Shaping a minibinder against shikimate kinase

The target was shikimate kinase from Microbacterium: MTKTVIFTGPMGAGKSSIGRRVAKKIGASFTDTDSVIVARHGAIATIFAEHGEDEFRRIEREVVAEALAGGGVVALGGGAVLAAETRELMRDHLVIYLDVDDTTIASRIRGAKRPLLNEEDPIEAWKRITDARRPIYEDIADVRYDTSHGPIKAVVESAAEWAQERVGTKENDDER

The starting binder had 69 residues: MDMEKIIKTVAGYPLDTAVEMLSGLTTEQVVEVVKGIKSERSQKLIILLSAKDNPAYSQEKLEKLLRSQ

A model of the two together, with the target as the first chain:
């Protein structure tokens, strides 16, 4: 069985854009799990409003499990990695962790108005979320690429080469 | 789609969940949500959304909203 190539990492790391380009480069399908949820079940905010978070997380786990089984390249939606069941499935596949630092995120959003009485950096929310999740990304990753400072093309090329070398050669570990 | 209910729902969840909930909304709908919630919280949501590399959102419209606040 050909392994699925999974992109994970913080908001702004380029999971969907880089994942799509890698999929094209290696001749594989590309799936964004949040897009699948939206296509099948409607806007995620509506699912929450009508059915609650538990139902959304059940749907999310189901869609992710199907996407991982289907092969190709998969970009995981935001909170998908937080489910232990999902992480266990990911261990059977190739996990690419795309990382990005707070200074790169900050430069992307320069010009945003700040609350007049609030000294909190607007990036602090992103940093808090990302720092809390980083141990999970690091634990499940097979390889890590930093998207902060280099050209995205170089990351795409490296990730595609890494994935292409591993997708076909690891399928039958016990076959000789 | 009941935008008033969606605004109330988004306002009631932690920021990381709230950002995820906005997936599948058009940029116009995201602007409507942002305008319907408290200024401090809406700015954090816009920033987190601006960090996403999602072609479904118009960066120009989100940036325009941020500048108008």
């Amino acid at each position: 069985m050909t392994k699925t190539v999974i992109f994970t990492g913080p908001m702004g790391a380029g999971k969907s854009s880089i994942g799509r380009r890698v999929a094209k480069k290696i001749g594989a399908s590309f799936t964004d799990t949040d897009s699948v949820i939206v296509a099948r079940h409607g806007a995620i905010a509506t699912i929450f409003a009508e059915h609650g978070e538990d139902e959304f997380r059940r749907i999310e786990r189901e869609v992710v499990a199907e996407a991982l089984a289907g092969g190709g390249v998969v970009a995981l939606g935001g909170g998908a990695v937080l489910a232990a069941e999902t992480r266990e499935l990911m261990r059977d596949h190739l996990v690419i962790y795309l990382d990005v630092d707070d200074t790169t995120i900050a430069s992307r959003i320069r010009g945003a108005k700040r609350p007049l009485l609030n000294e909190e950096d607007p990036i602090e929310a992103w940093k808090r979320i990302t720092d809390a999740r980083r141990p999970i990304y690091e634990d499940i990753a097979d390889v890590r690429y930093d998207t902060s400072h280099g050209p995205i093309k170089a990351v795409v090329e490296s990730a595609a080469e890494w994935a292409q070398e591993r997708v076909g050669t690891k399928e039958n570990d016990d076959e000789r | 789609m009941d935008m008033e209910k969606i605004i109330k729902t988004v306002a009631g969840y932690p920021l990381d969940t709230a950002v995820e909930m906005l997936s599948g909304l058009t940029t116009e709908q995201v602007v409507e949500v942002v305008k319907g919630i408290k200024s401090e919280r809406s700015q954090k949501l816009i920033i987190l959304l601006s960090a996403k590399d999602n072609p479904a959102y118009s960066q120009e419209k989100l940036e325009k909203l941020l500048r108008s606040q």

The site included the kinase's glycine-rich loop beside Met11 and Lys15, a helical patch around Phe48, and a charged cluster of Asp34, Arg57 and Glu60. It also took in helices and loops from Ile105 to Arg133. Every structure and change in binding described here was a computational prediction, not an observation. Each mutant was compared with the parent sequence, meaning the best design up to that point.

The first mutant combined E20Q, G24V and I47M. The binder's Glu20 had touched the target's Phe56 and paired with Arg57, close to the acidic Asp34 and Glu60. Gly24 had grazed target Val38 and Ala43, and Ile47 had rested on target Ile109 and Pro122. This mutant was far inferior by the score. It had no reliable placement on the kinase, and no single swap could be blamed.

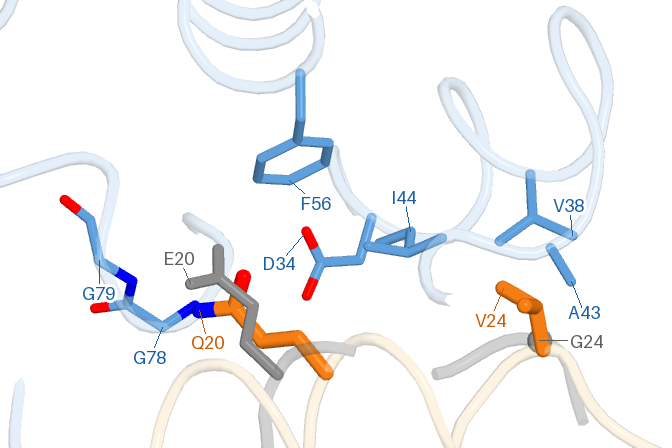
E20Q and G24V are laid onto the parent's pose near target Asp34, Val38 and Phe56, with old side chains gray, new ones orange and target residues blue. Each close-up shows one of several predicted models, with close polar atoms joined by dashes; the text goes by what most predictions agree on, which may be fewer bonds.

T17S removed a methyl group from Thr17, which lay in the binder's second helix against target Phe48. The result was inferior by the score. Serine only brushed the kinase's Phe48, Glu53 and Arg57, suggesting that the methyl had supplied useful packing against the ring.

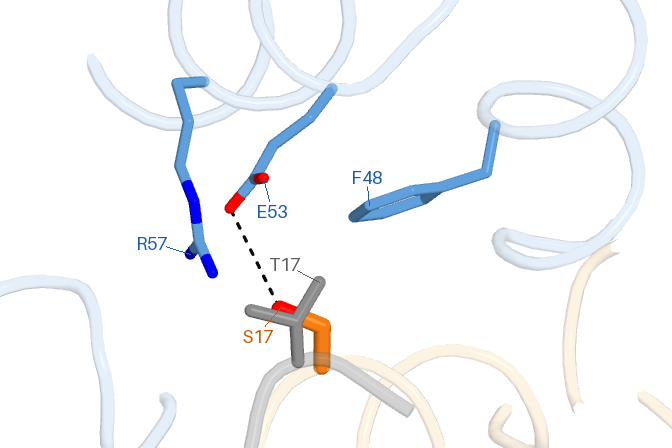
T17S is shown with target Phe48, Glu53 and Arg57.

Next door, D16N neutralized an aspartate that touched target Ile129 and formed a salt bridge with Arg133. By the score, it was inferior to the parent sequence. Asparagine kept the packing but lost the bridge, and the binder shifted. New contacts with target Glu119 and Pro122 apparently did not make up for the missing charge pair.

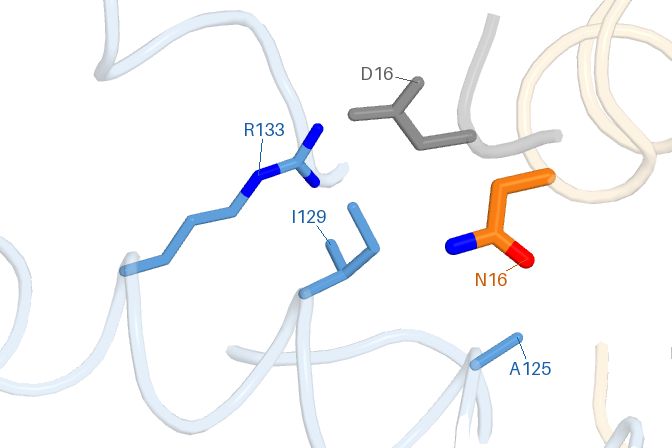
D16N is shown with target Ala125, Ile129 and Arg133.

In the binder's first helix, I6M replaced an isoleucine in faint contact with target Ala45 and Thr46. This proved far inferior by the score, and no dependable pose emerged. Such light contacts did not explain so large an effect.

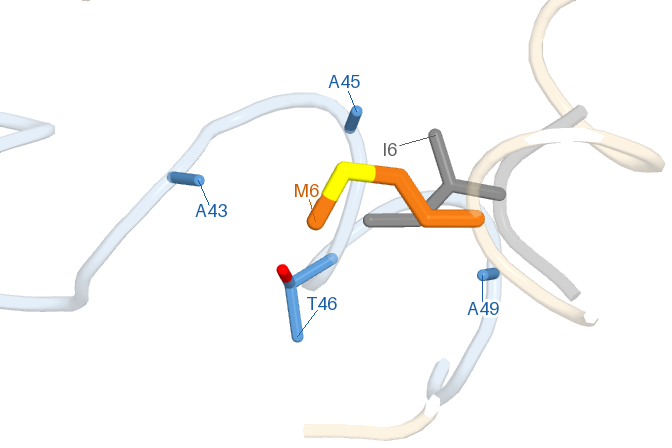
I6M appears beside target Ala43, Ala45, Thr46 and Ala49.

Y13A stripped the ring from a binder loop tyrosine that leaned on target Phe48 and Glu53. The score rated it far inferior. The binder could no longer be placed with confidence, so the tyrosine had probably helped to seat this loop.

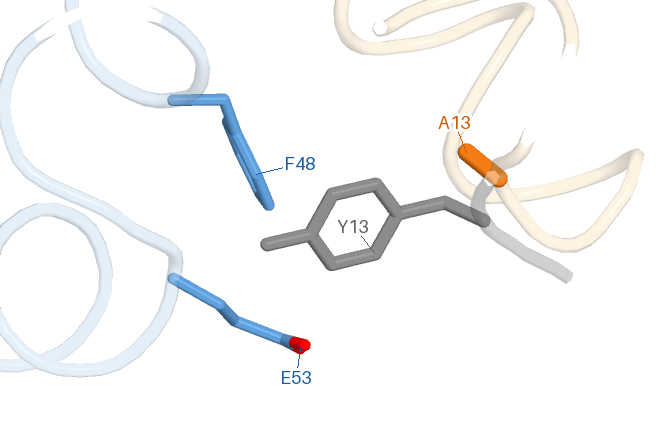
Y13A is shown with target Phe48 and Glu53.

S58D put a negative charge on a binder loop, where serine had made no lasting contact with the kinase. The mutant was far superior by the score and became the parent sequence. Asp58 made no lasting contact either, but the pose shifted: binder Ile6 now met target Thr46, and binder Leu15 met target Met11 and Trp126. Binder Glu40 also lost its close approach to the like-charged target Glu120. The benefit seemed indirect, and the contacts did not reveal how the swap caused the shift.

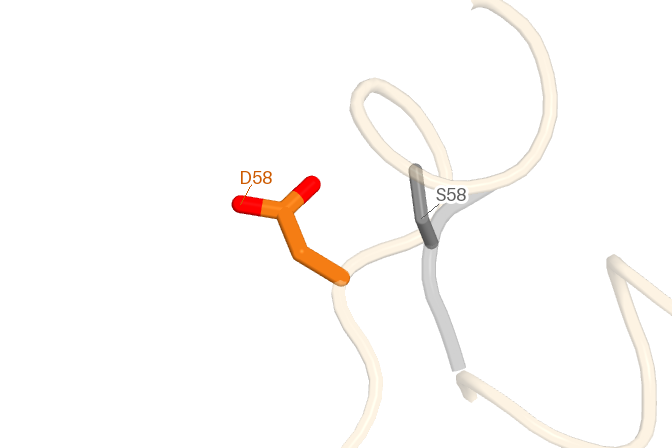
S58D is shown with no target residue near enough to draw.

P14F, E40Q and D53V came together. In the new pose, binder Pro14 had skimmed target Ile129. In the fourth helix, Glu40 had touched target Ala112 and Lys113, hydrogen bonding to the latter's backbone. Binder Asp53 had touched target Met11, paired with Lys15 and bonded to the backbone of Gly12, Gly14 and Lys15. The combination was far inferior by the score and had no trustworthy pose. Loops like this one normally cradle phosphate and so suit a carboxylate better than a valine, although the other swaps may also have hurt.

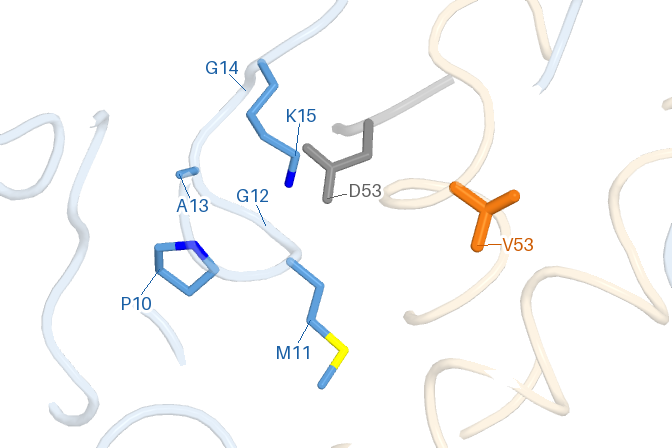
D53V is laid onto the parent's pose beside the target stretch from Pro10 to Lys15.

E40P changed only the binder glutamate that lay against target Ala112 and Lys113. It came out inferior by the score. Proline merely grazed target Glu119, and binder Arg41 and Lys44 lost their packing on target Ala112 and Ile109, respectively. Losing the hydrogen bond and constraining the backbone may both have loosened this end of the helix.

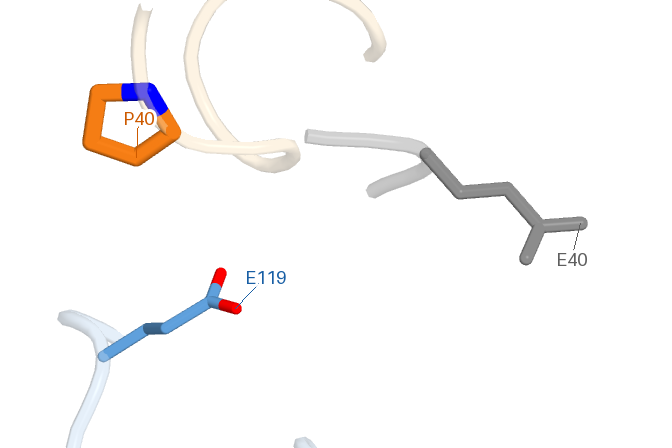
E40P is shown near target Glu119, with the old binder laid onto the new pose.

Y13F took just the hydroxyl from the binder tyrosine on target Phe48 and Glu53. The mutant was inferior by the score. Phenylalanine kept both neighbors, yet binder Met21, Leu48 and Leu49 lost contact with target Ile44, Arg108 and Trp126, respectively. The hydroxyl seemed to matter, though the local contacts did not show why.

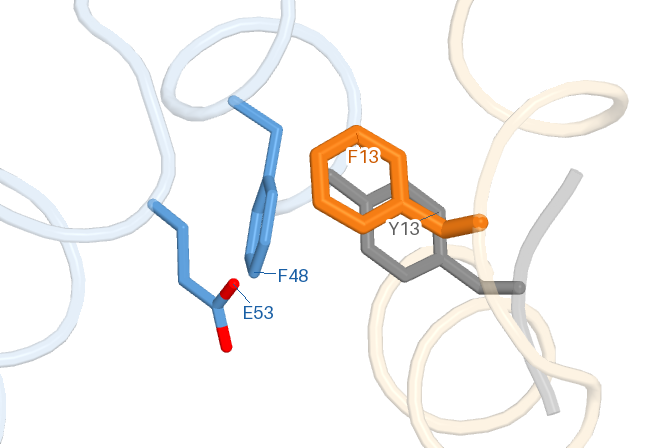
Y13F appears beside target Phe48 and Glu53.

Another mutant joined Y13V, at that same loop position, with R41K and S42V in the fourth helix. Binder Arg41 had paired with target Asp121 and lain across Ile109, Ala112, Lys113 and Pro122, the last of which binder Ser42 also touched. By the score, the trio was inferior. Lys41 and Val42 preserved most of those contacts, while Val13 had no stable hold on the target. That made the missing tyrosine a likely contributor, in line with the other swaps there.

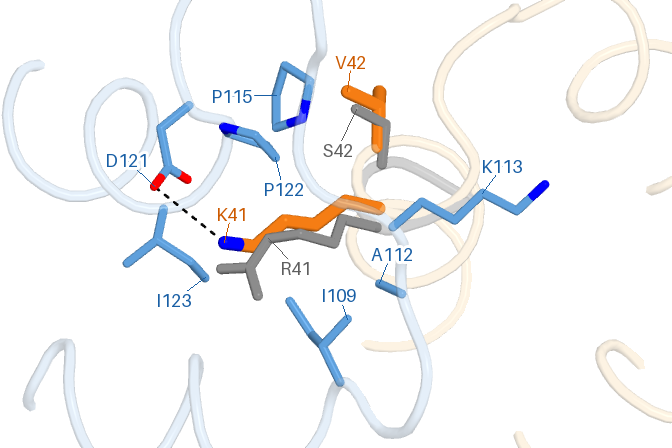
R41K and S42V are shown with target Ile109, Ala112, Asp121 and Pro122.

S39N lengthened a binder loop residue that had only just reached target Pro115 and Glu119. It was superior by the score and joined S58D in the parent sequence. Asparagine donated a hydrogen bond to target Glu119, probably thanks to its longer reach. The salt bridge from binder Asp53 to target Lys15 disappeared, so that pairing was apparently dispensable.

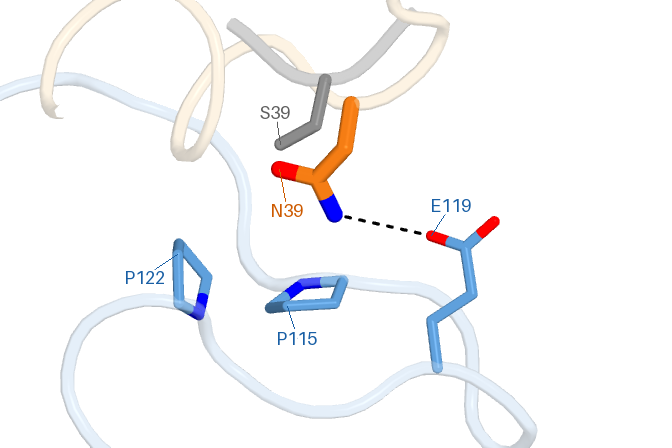
S39N is shown with target Pro115, Glu119 and Pro122.

E20Q was then tried with S42T and P55D. Binder Glu20 still paired with target Arg57 while crowding Asp34 and Glu60. Ser42 touched target Pro122, and Pro55, in a binder loop, grazed target Arg20. The score placed this mutant as superior, and all three swaps were carried forward. Gln20 hydrogen bonded to target Asp34, Arg57 and Glu60, plausibly because a neutral amide can both donate and accept without repelling the acids. Thr42 stayed on target Pro122, Asp55 formed a salt bridge with target Arg20, and binder Thr17 gained a hydrogen bond to target Arg57. The credit could not be divided among the swaps.

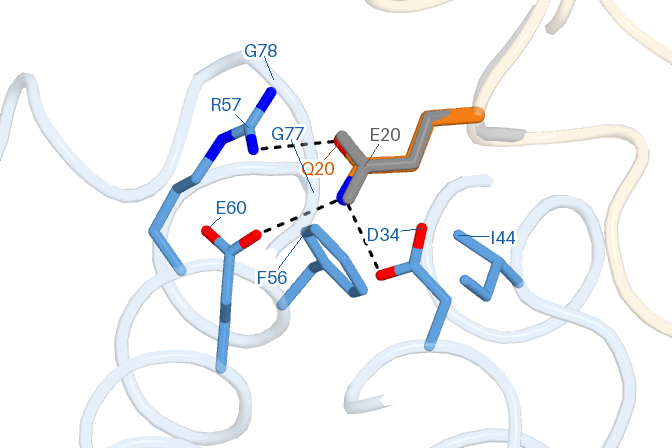
E20Q is shown among target Asp34, Phe56, Arg57 and Glu60.

K5N, G24L and L25K altered the binder's first helix and the loop after its second. Lys5 had rested on target Ala49, Gly24 had skimmed target Val38 and Ala43, and Leu25 had brushed that same Ala43. The outcome was far inferior by the score. Leu24 reached target Ser35 and Val38, but Asn5 scarcely met target Ala49 and Lys25 found no steady partner. Binder Ile6 also let go of target Ala45 and Thr46. Bulk at position 24 may have pried the first helix away, though no swap was tested alone.

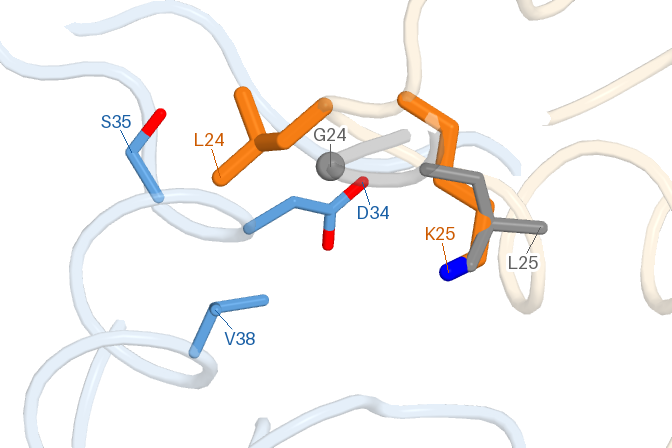
G24L and L25K are shown near target Asp34, Ser35 and Val38, with the old binder laid onto the new pose.

K44L replaced a lysine in the binder's fourth helix that lay on target Ile109 and Ala112 and bonded to the backbone of Arg110. The two designs were about level by the score, and the parent sequence stayed. Leucine kept the packing without the hydrogen bond, suggesting that the lysine's hydrocarbon stem did much of its work.

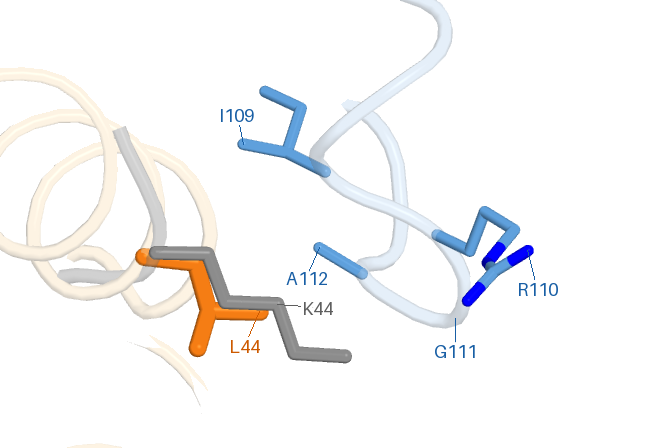
K44L appears beside target Ile109, Arg110, Gly111 and Ala112.

G24A, L48F and D53E were made together. Binder Gly24 had lightly touched target Val38 and Ala43, Leu48 had nestled against target Ile105, Arg108 and Ile109, and Asp53 had met target Met11 and the Gly12 backbone. By the score, this set was far inferior. Ala24 packed against target Val38 and Glu53 paired with target Lys15, but the binder's new Phe48 missed target Ile109. Binder Ser23 also lost its backbone hydrogen bond to target Ile44. A side chain at position 24 may have disturbed that neighboring bond, though the other swaps remained suspects.

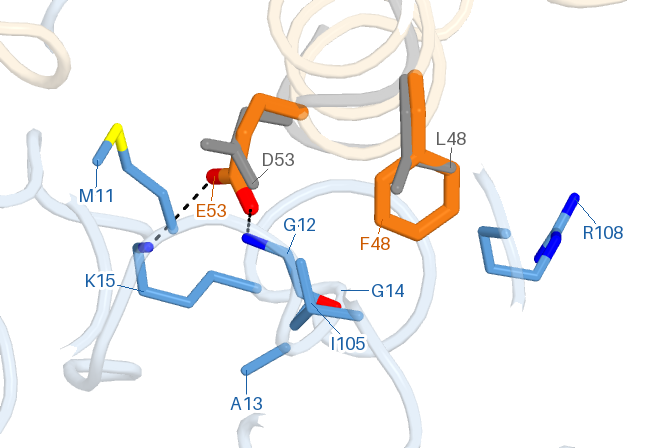
D53E and L48F are shown with target Met11, Gly12, Lys15, Ile105 and Arg108.

L15M exchanged a leucine in the binder's second helix that sat against target Met11 and Trp126. The score was essentially unchanged, and the swap was not kept. Methionine held on to target Trp126 and traded Met11 for Pro122, apparently one nonpolar contact for a comparable one.

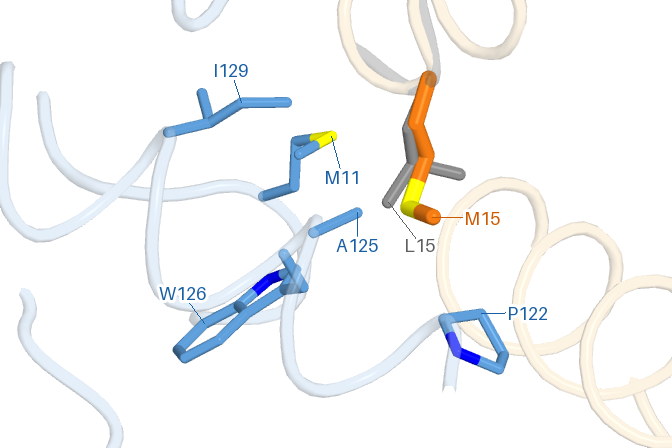
L15M is shown with target Met11, Pro122 and Trp126.

The best design carried E20Q, S39N, S42T, P55D and S58D. It was far superior to the start by the score, and its interface was confidently predicted.

Its sequence was: MDMEKIIKTVAGYPLDTAVQMLSGLTTEQVVEVVKGIKNERTQKLIILLSAKDNDAYDQEKLEKLLRSQ

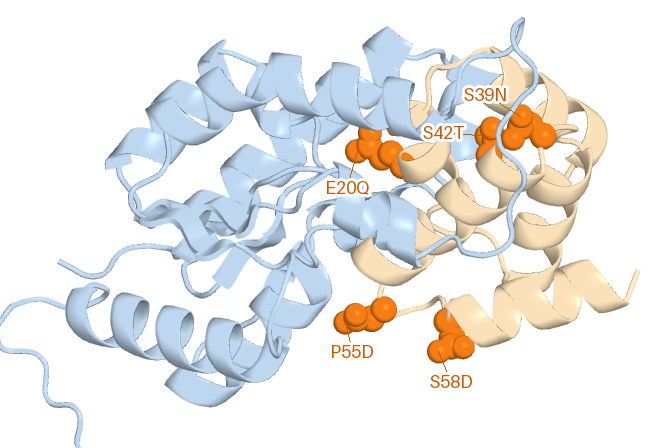
The whole final complex is shown with the target pale blue, the binder pale orange and side chains that differ from the start as orange spheres.

Around the target's Phe48, the predictions favored a binder with a complete tyrosine at 13 and threonine at 17, while its Met21 and Ser23 bonded backbone to backbone with target Ala45 and Ile44. The binder's leucines at 15, 45, 48 and 49 covered the nonpolar surface around target Met11, Ile109, Pro122 and Trp126. Methionine at 15 and leucine at 44 were each tolerated.

Among polar residues, the predictions favored an acid at binder position 16 for target Arg133, asparagine at 39 for target Glu119, and aspartate at 58, despite its lack of a steady partner. The best design also set Arg41 against target Asp121 and Asp53 in the target's glycine-rich loop. A neutral amide at 20 facing the mixed charges, threonine at 42 and an acid at 55 facing target Arg20 were favored as a group.

Predicted binding suffered from trimming the binder's Tyr13 or Thr17, neutralizing Asp16, or placing methionine at 6 or proline at 40. Every mutant that replaced binder Gly24 or Asp53 was far inferior by the score, so both looked worth keeping, although neither was ever changed alone.